A binder for this surface has to solve two problems at once. Part of the site is greasy and rewards close-fitting nonpolar side chains. The rest is a glycine-rich loop, with little side chain to grip, and a scattering of positively charged arginines. The target is a TIGR01244 family phosphatase from Pseudomonadota, and the binder is a 65-residue minibinder. Both the complexes and the verdicts on binding come from computation, not from experiment.

Target sequence: MDIRRLTATLSVAPQVQAEDMAELAALGFKTVICNRPDGEDAGQPSADAVRDAALAAGLAYHHQPVISGGVTEDDGVAFGELMSQVEKPVLAYCRTGTRCTALWAISQAESQPAQDILDTALEAGYQLEGLRPLLQRRAGR

Starting binder sequence: NLPKIDKDEPLIIEYRRVKDEDGNEVYEVIVRGKKYLLTDEEFEEFKKEAAKLNPKAPLVKEPLQ

This is the structural model for those sequences.
């Protein structure tokens, strides 16, 4: 697994497997969020298969799919709302972790400066400079 | 054939640098779940058109896998 820590309560990763859920539980994660629609790539495990394994390992599981290349501001707000409701720490995954990180970034735009958000993402390995105008616009709300 | 962007909806557009079947380096751009393979020239034109039609649609580079 390629786990990328964003904050004390949230890490992101590329696609995880059902077999990884026991390791996530052993690492101390409490909740798994999938931001990936089913059927994006051949050989992709279904969200239900990962859910079943997560539940068997004692993890909560939420499927909040977001279409690649179709992430909206409302999706980021919904991600932040879900984060406020779930037991932490959280592991969120999509295909590469990029969507998860972008959703987190949008959710933070009203509470911290865009530069701090972008620096946090970059430190985790996600170059999101393209989001700067969106983050700055949301910060002025 | 360039991807179309809706001027009225903020959209995060994901892209990465890949090789096509002939080994040429191209840009893979994903718009609303549809993949496009663009030459360097097509990608520059796409960026120019995207900025005119929807300046809120930032380009976000995917990490390599």
């Amino acid at each position: 697994m390629d786990i990328r820590r964003l904050t004390a309560t949230l890490s992101v990763a590329p696609q995880v497997q059902a077999e990884d859920m026991a390791e996530l539980a052993a690492l101390g994660f409490k909740t798994v969020i999938c931001n990936r629609p089913d059927g994006e790539d051949a050989g992709q495990p279904s969200a239900d298969a990962v859910r079943d394994a997560a539940l068997a390992a004692g993890l909560a599981y939420h499927h909040q799919p977001v279409i690649s290349g179709g992430v909206t501001e409302d999706d980021g707000v919904a991600f932040g709302e879900l984060m406020s409701q779930v037991e932490k720490p959280v592991l969120a995954y999509c295909r590469t972790g990029t969507r998860c990180t972008a959703l987190w970034a949008i959710s933070q735009a009203e509470s911290q400066p865009a530069q701090d958000i972008l620096d946090t993402a970059l430190e985790a390995g996600y170059q999101l400079e393209g989001l700067r105008p969106l983050l700055q616009r949301r910060a002025g709300r | 054939n360039l991807p179309k962007i809706d001027k009225d909806e903020p959209l995060i557009i994901e892209y990465r640098r890949v090789k096509d079947e002939d080994g040429n380096e191209v840009y893979e751009v994903i718009v609303r779940g549809k993949k496009y393979l663009l030459t360097d020239e097509e990608f520059e034109e796409f960026k120019k058109e995207a900025a005119k039609l929807n300046p809120k649609a930032p380009l976000v580079k995917e990490p390599l896998q």

On the target, Leu128, Leu131, Pro133 and Leu134 supply much of the nonpolar surface. Ser68, Gly69, Gly70 and Val71 form the loop, and Arg95 and Arg137 bring positive charge. Each mutant below is compared with the parent sequence, the best binder so far.

## Mutant 1: E14Q

Glu14 lies in the binder's first strand. The starting model gives no reliable placement on the target, so its contacts cannot be assigned. Glutamine keeps nearly the same size but removes the negative charge. E14Q is predicted to be a loss for binding, and the parent sequence stands. The mutant has no dependable placement either, so contacts cannot explain the result.

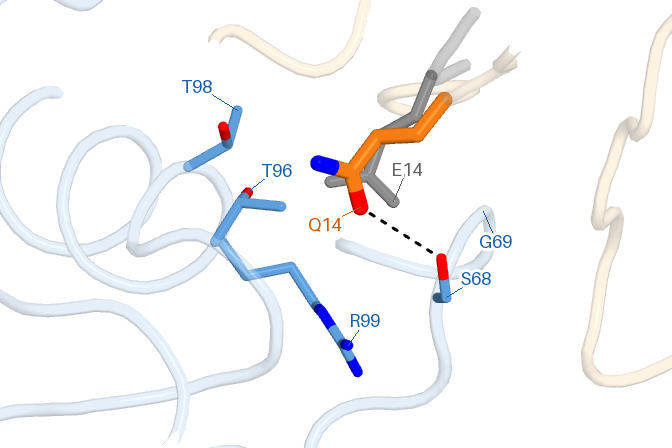
Close-up of E14Q near target residues Ser68, Gly69 and Arg99, with the old side chain gray, the new one orange and the target's residues blue. These views use one predicted model apiece and draw its polar contacts as dashes; the text counts only contacts that most of the models share.

## Mutant 2: R32T

Arg32 sits in a binder loop, again with no assignable contacts. Threonine replaces a long, charged side chain with a short, polar one. The binder with R32T is predicted to underperform the parent sequence, which is kept. The mutant's placement remains unreliable, and the cause stays open.

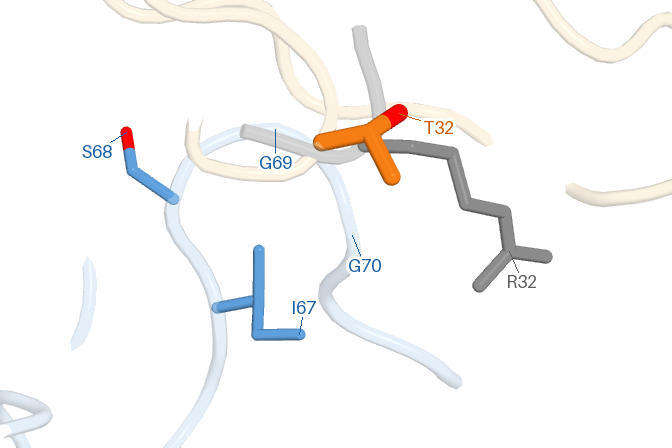
Close-up of R32T near target residues Ile67, Ser68, Gly69 and Gly70.

## Mutant 3: I30T and P58Y

Ile30 is in the second strand and Pro58 in the fourth; neither has contacts that can be trusted beforehand. I30T and P58Y together likely make the binder tighter than the parent sequence, by prediction, and both are carried forward. The complex now has a clear arrangement. Thr30 rests against the target's Ser68, while Tyr58 packs against Leu131, Pro133 and Leu134 and hydrogen-bonds to Arg137. Tyrosine probably suits this spot because it is both aromatic and polar, though the pair was tested together.

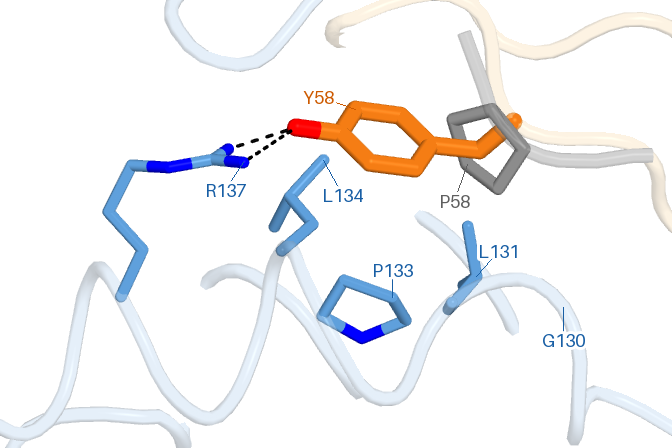
Close-up of P58Y with target residues Leu131, Pro133, Leu134 and Arg137.

## Mutant 4: P63K

Pro63, in a loop near the binder's end, nestles against the target's Thr96 and Tyr126. Lysine is longer and positively charged. If P63K goes ahead, the parent sequence is predicted to be the better binder of the target, by a wide margin, so proline stays. The mutant loses its dependable placement altogether. A likely reason is that a charged chain poorly replaces a compact nonpolar one here.

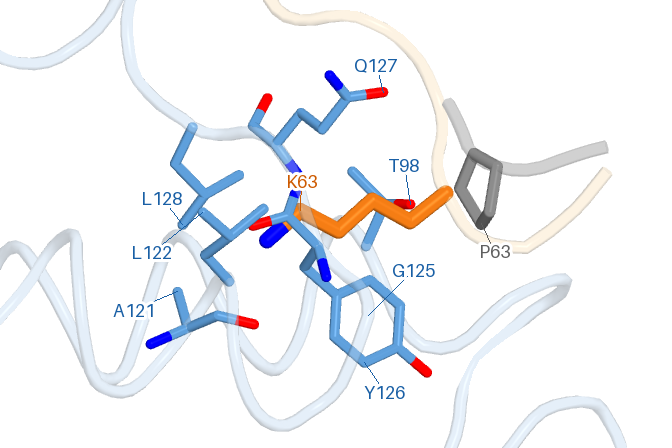
Close-up of P63K, with the mutant laid onto the parent's pose, near target residues Tyr126, Gln127 and Leu128.

## Mutant 5: L11F, N54A and K61Q

Leu11, in the first strand, lightly meets the target's Gly69 and Val71. Asn54, in a loop, has no lasting contact, and Lys61, in the fourth strand, grazes Gln127. What these three mutations do to predicted binding, relative to the parent sequence, is improve it, and all are kept. Phe11 now packs against Gly70, and Ile12 gains a backbone-to-backbone hydrogen bond with the same glycine. Glu9 meets Thr72 but also lies near Asp74, which shares its negative charge. Ala54 still touches nothing consistently, and Gln61 still grazes Gln127. The larger ring at position 11 may help cover the bare loop, but the three effects cannot be separated.

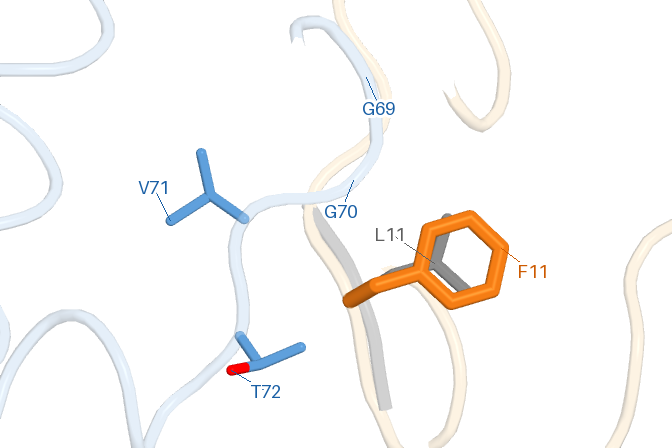
Close-up of L11F beside target residues Gly69, Gly70, Val71 and Thr72.

## Mutant 6: I13V, Y58H and L59F

Ile13 makes slight contact with the target's Gly69, and Leu59 with Gly130. Tyr58 holds Leu131, Pro133 and Leu134 and hydrogen-bonds to Arg137. The combination of I13V, Y58H and L59F is predicted to be a loss for binding, and none is kept. His58 retains the nonpolar contacts but bonds to the backbone of Gly130 instead of to Arg137. Val13 loses its light contact, while Phe59 keeps that of Leu59. Elsewhere, Pro10 gains Glu73, Phe11 loses Gly70, and Glu9 leaves both Thr72 and Asp74. Losing the Arg137 bond may contribute, but the blame cannot be divided.

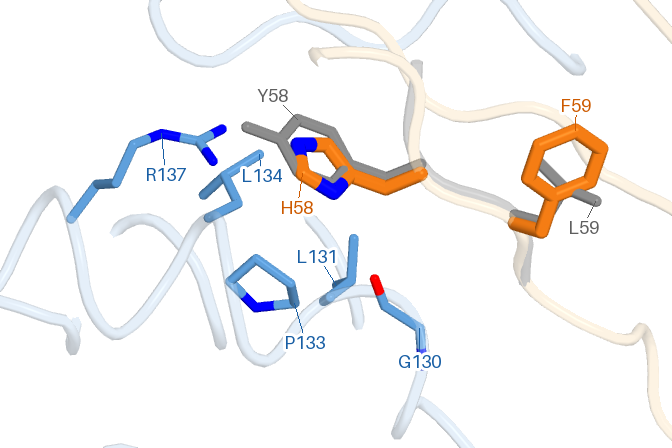
Close-up of Y58H and L59F near target residues Gly130, Leu131, Pro133, Leu134 and Arg137.

## Mutant 7: V60I and E62D

Val60, in the fourth strand, packs against the target's Leu128 and Leu131. Glu62, in the following loop, forms a salt bridge with Arg95 and a hydrogen bond to Thr96. The binder with V60I and E62D is predicted to match the parent sequence, which remains unchanged. Ile60 also reaches Thr98 and Gly130; Asp62 keeps the salt bridge and adds a hydrogen bond to Thr98. Both substitutions preserve the chemical character of the original, which may be why little changes.

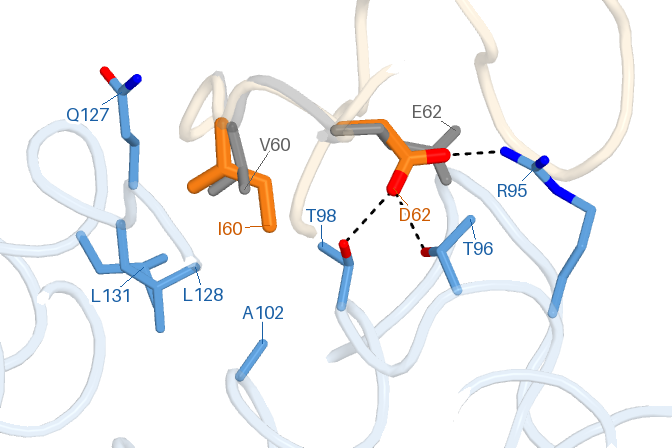
Close-up of V60I and E62D around target residues Arg95, Thr96, Thr98, Leu128 and Leu131.

## Mutant 8: F11Y, I12V and E14I

Three first-strand residues change. Phe11 covers the target's Gly70. Ile12 pairs backbone-to-backbone with Gly70 and Val71, and its side chain meets Val71 and Leu131. Glu14 hydrogen-bonds to Ser68 and to the backbone of Gly69, packing against both. Together, F11Y, I12V and E14I likely make the binder neither tighter nor looser than the parent sequence, by prediction, and they are not adopted. Tyr11 and Val12 keep the earlier contacts, but Ile14 keeps only Gly69. Binder Lys35 gains a salt bridge with target Asp41, which may offset the lost hydrogen bonds.

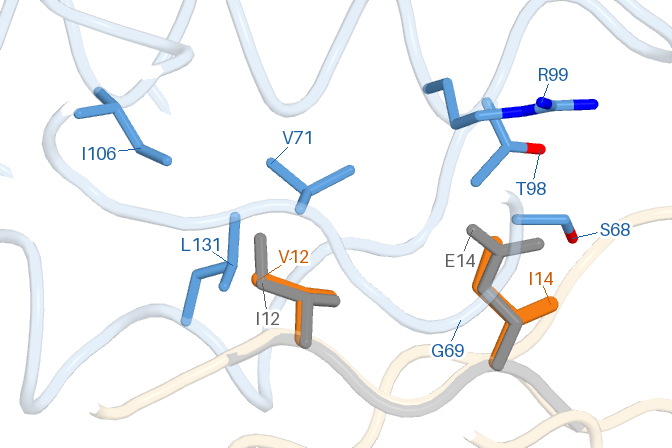
Close-up of I12V and E14I near target residues Ser68, Gly69, Val71 and Leu131.

## Mutant 9: E41K, K56G and L59F

Glu41, in the first helix, and Lys56, in a loop, have no lasting contact with the target. Leu59 only brushes Gly130. If E41K, K56G and L59F go ahead, the parent sequence is predicted to be outperformed as a binder of the target, so all three are carried forward. Their own contacts hardly change. Glu9 no longer sits near the like-charged Asp74, which might ease some repulsion, but the contacts do not settle where the gain arises.

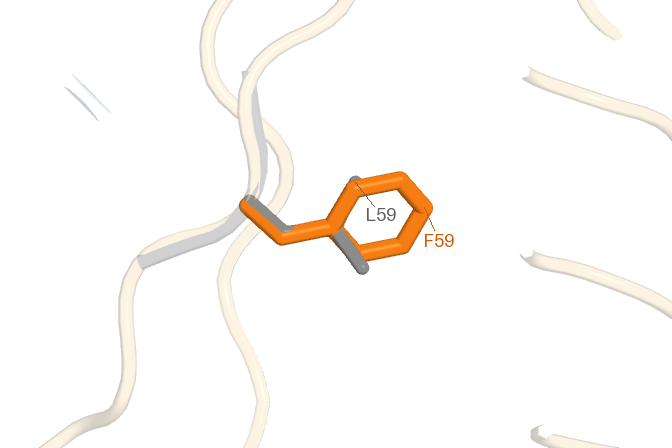
Close-up of L59F, with no target residue near enough to be drawn.

## Mutant 10: R16Y

Arg16, in the first strand, lies near the target's Arg95, positive beside positive. Tyrosine removes that charge but adds a bulky ring. What R16Y does to predicted binding, relative to the parent sequence, is reduce it severely, and arginine stays. Tyr16 does hydrogen-bond to Arg95 and pack against it. Yet Glu14 loses its contacts with Gly69, and Glu62 loses its salt bridge with Arg95. The ring's bulk probably disturbs its neighbors more than its own contacts repay.

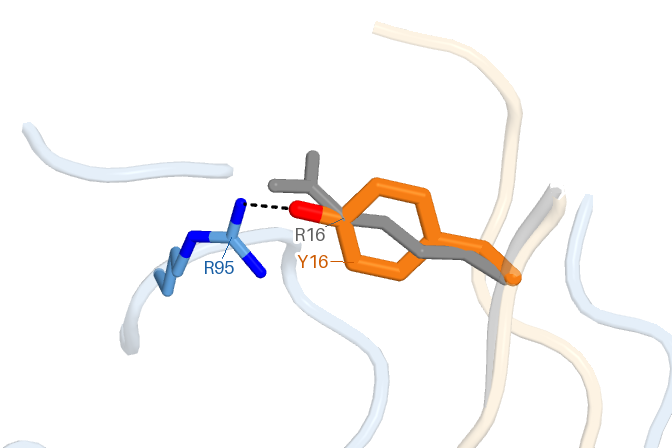
Close-up of R16Y beside target residue Arg95.

## Mutant 11: E62V

Glu62 has a salt bridge with the target's Arg95, hydrogen bonds to Thr96 and Thr98, and packing against Thr98. Valine can keep only the last kind of contact. E62V is predicted to be a gain for binding and joins the parent sequence. Val62 indeed retains just Thr98. Perhaps a nonpolar side chain avoids the cost of stripping water from a charged one, since the contacts alone would suggest the opposite result.

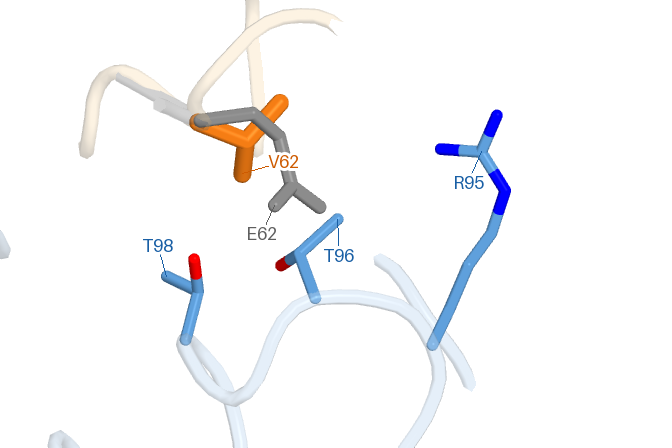
Close-up of E62V with target residues Arg95, Thr96 and Thr98.

## Mutant 12: I12V

Ile12 pairs its backbone with the target's Gly70 and Val71 while its side chain meets Val71 and Leu131. Here I12V is tested alone. The binder with I12V is predicted to underperform the parent sequence, so isoleucine stays. Val12 touches the same residues, but its smaller side chain probably fills the nonpolar surface less well.

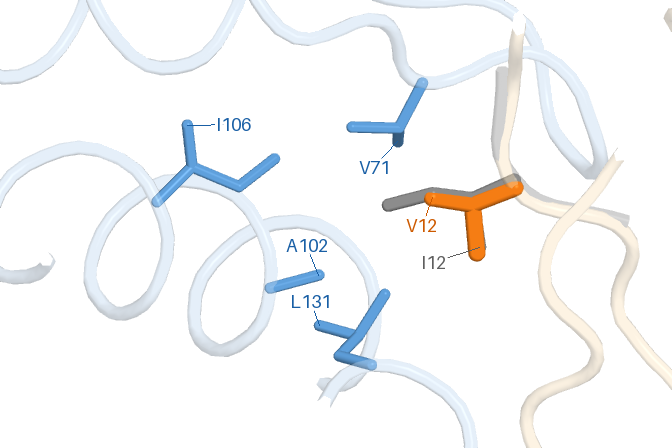
Close-up of I12V near target residues Val71, Ala102, Ile106 and Leu131.

## Mutant 13: Y58W

Tyr58 packs against the target's Leu131, Pro133 and Leu134 and hydrogen-bonds to Arg137. Tryptophan is aromatic too, but larger. Y58W likely makes the binder looser than the parent sequence, by prediction, and is set aside. Trp58 keeps the two leucines but loses Pro133 and the bond to Arg137. Aromatic character alone is apparently not enough here.

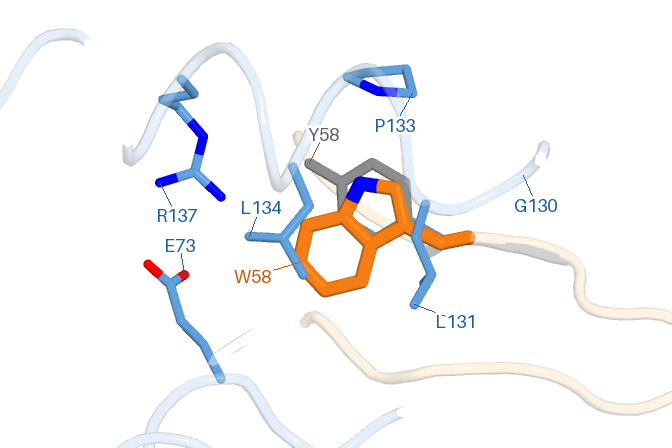
Close-up of Y58W among target residues Leu131, Pro133, Leu134 and Arg137.

## Mutant 14: I12L

Ile12 has the same backbone pairing and nonpolar contacts as before. Leucine matches its size and greasiness but branches differently. If I12L goes ahead, the parent sequence is predicted to be the better binder of the target, and it is retained. Leu12 keeps every contact at its own position, though Tyr58 loses Pro133. Side-chain shape, not just nonpolar character, seems to matter.

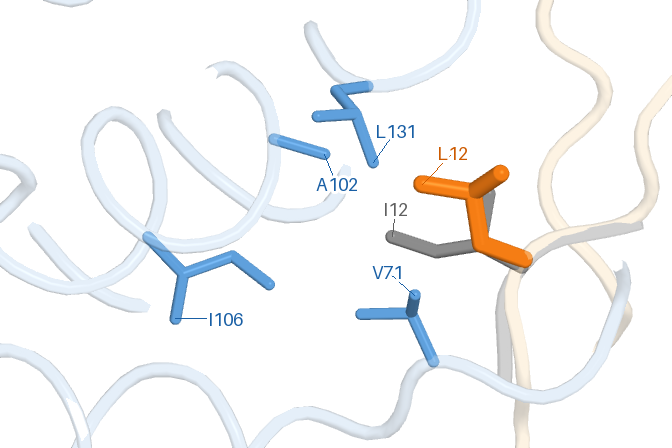
Close-up of I12L near target residues Val71, Ala102, Ile106 and Leu131.

## Mutant 15: P10S, R16I, E21K and Q65L

Pro10 packs against the target's Glu73, and Arg16 sits near the like-charged Arg95. Glu21 has no lasting contact, while Gln65 skims Pro14 and Thr96. What P10S, R16I, E21K and Q65L do together to predicted binding, relative to the parent sequence, is improve it, and all four are kept. Ser10 has only light contact with Thr72 and Glu73; Ile16 and Lys21 have none that lasts. Leu65 packs more firmly against Pro14 and Thr96. A nonpolar side chain plausibly suits that spot, but the gain belongs to the group.

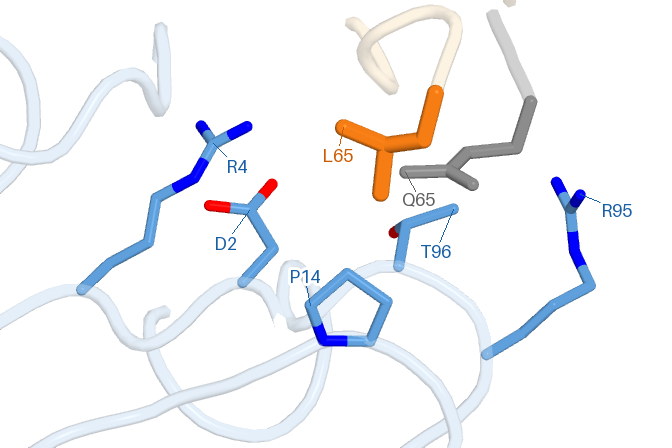
Close-up of Q65L near target residues Pro14, Arg95 and Thr96.

## Mutant 16: A57V

Ala57, in the fourth strand, has no lasting contact with the target. Valine is modestly larger and equally nonpolar. A57V is predicted to be a gain for binding and is carried forward. Val57 also lacks a lasting contact, and Glu14 even loses its hydrogen bond to the backbone of Gly69. The interface contacts therefore do not explain the improvement.

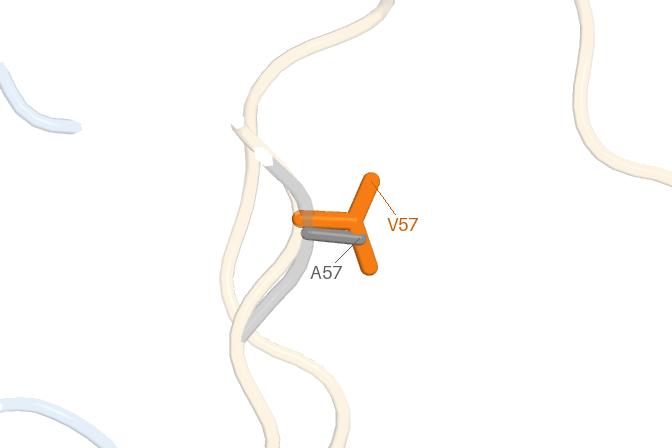
Close-up of A57V, with no target residue near enough to be drawn.

## Mutant 17: F11M, E14G, Y58L and Q61E

Phe11 covers the target's Gly70, and Glu14 hydrogen-bonds to Ser68 and packs against Ser68 and Gly69. Tyr58 holds Leu131, Pro133, Leu134 and Arg137, while Gln61 skims Thr98 and Gln127. The binder with F11M, E14G, Y58L and Q61E is predicted to underperform the parent sequence by a wide margin, and none is adopted. The whole binder shifts. Met11 keeps Gly70, but Gly14 holds nothing, Leu58 keeps only Leu134, and Glu61 merely grazes Gly130. Ile12 and Val60 also lose contacts. Removing several anchoring side chains at once probably loosens the arrangement, with no single culprit identifiable.

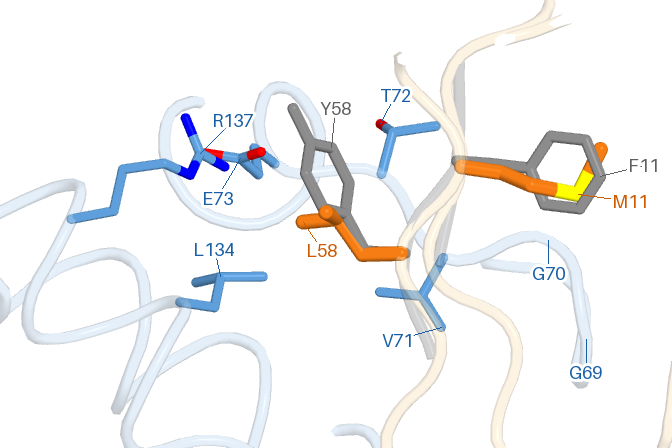
Close-up of Y58L and F11M, with the old binder laid onto the new pose, near target residues Gly70, Val71, Leu134 and Arg137.

## The best binder and its lessons

The best predicted binder is the one that carries A57V and all the mutations kept before it. It is predicted to be far better than the starting sequence.

Final binder sequence: NLPKIDKDESFIIEYIRVKDKDGNEVYEVTVRGKKYLLTDKEFEEFKKEAAKLAPGVYFVQVPLL

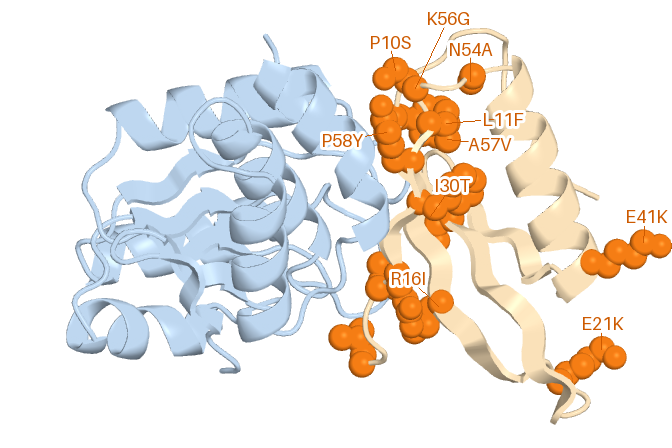
The whole final complex, with the target pale blue, the binder pale orange and the side chains that differ from the start shown as orange spheres.

For this target, the predictions favor a nonpolar core with a few well-placed polar groups. The clearest lesson is at position 12, where isoleucine is preferred: valine and leucine each lose when tested alone. Position 58 favors tyrosine, which joins nonpolar packing to a hydrogen bond with Arg137. Tryptophan loses on its own, while histidine and leucine appear only in losing groups.

Near Thr96 and Thr98, the predictions favor Pro63 and Val62, and lysine at 63 should be avoided. Valine or isoleucine seems acceptable at 60, and leucine at 65 is promising but untested alone. At position 16, a bulky tyrosine is best avoided.

Along the glycine-rich loop, an aromatic residue at 11 looks suitable, though it was never isolated. Glu14 offers a hydrogen bond to Ser68, but the evidence for needing it is mixed: isoleucine there belonged to a neutral group. Arg32 and Gly33 pair through their backbones with Gly69 and Ser68, so that edge deserves care. Finally, Val57 helps without an evident contact, a reminder that a list of contacts is only part of the explanation.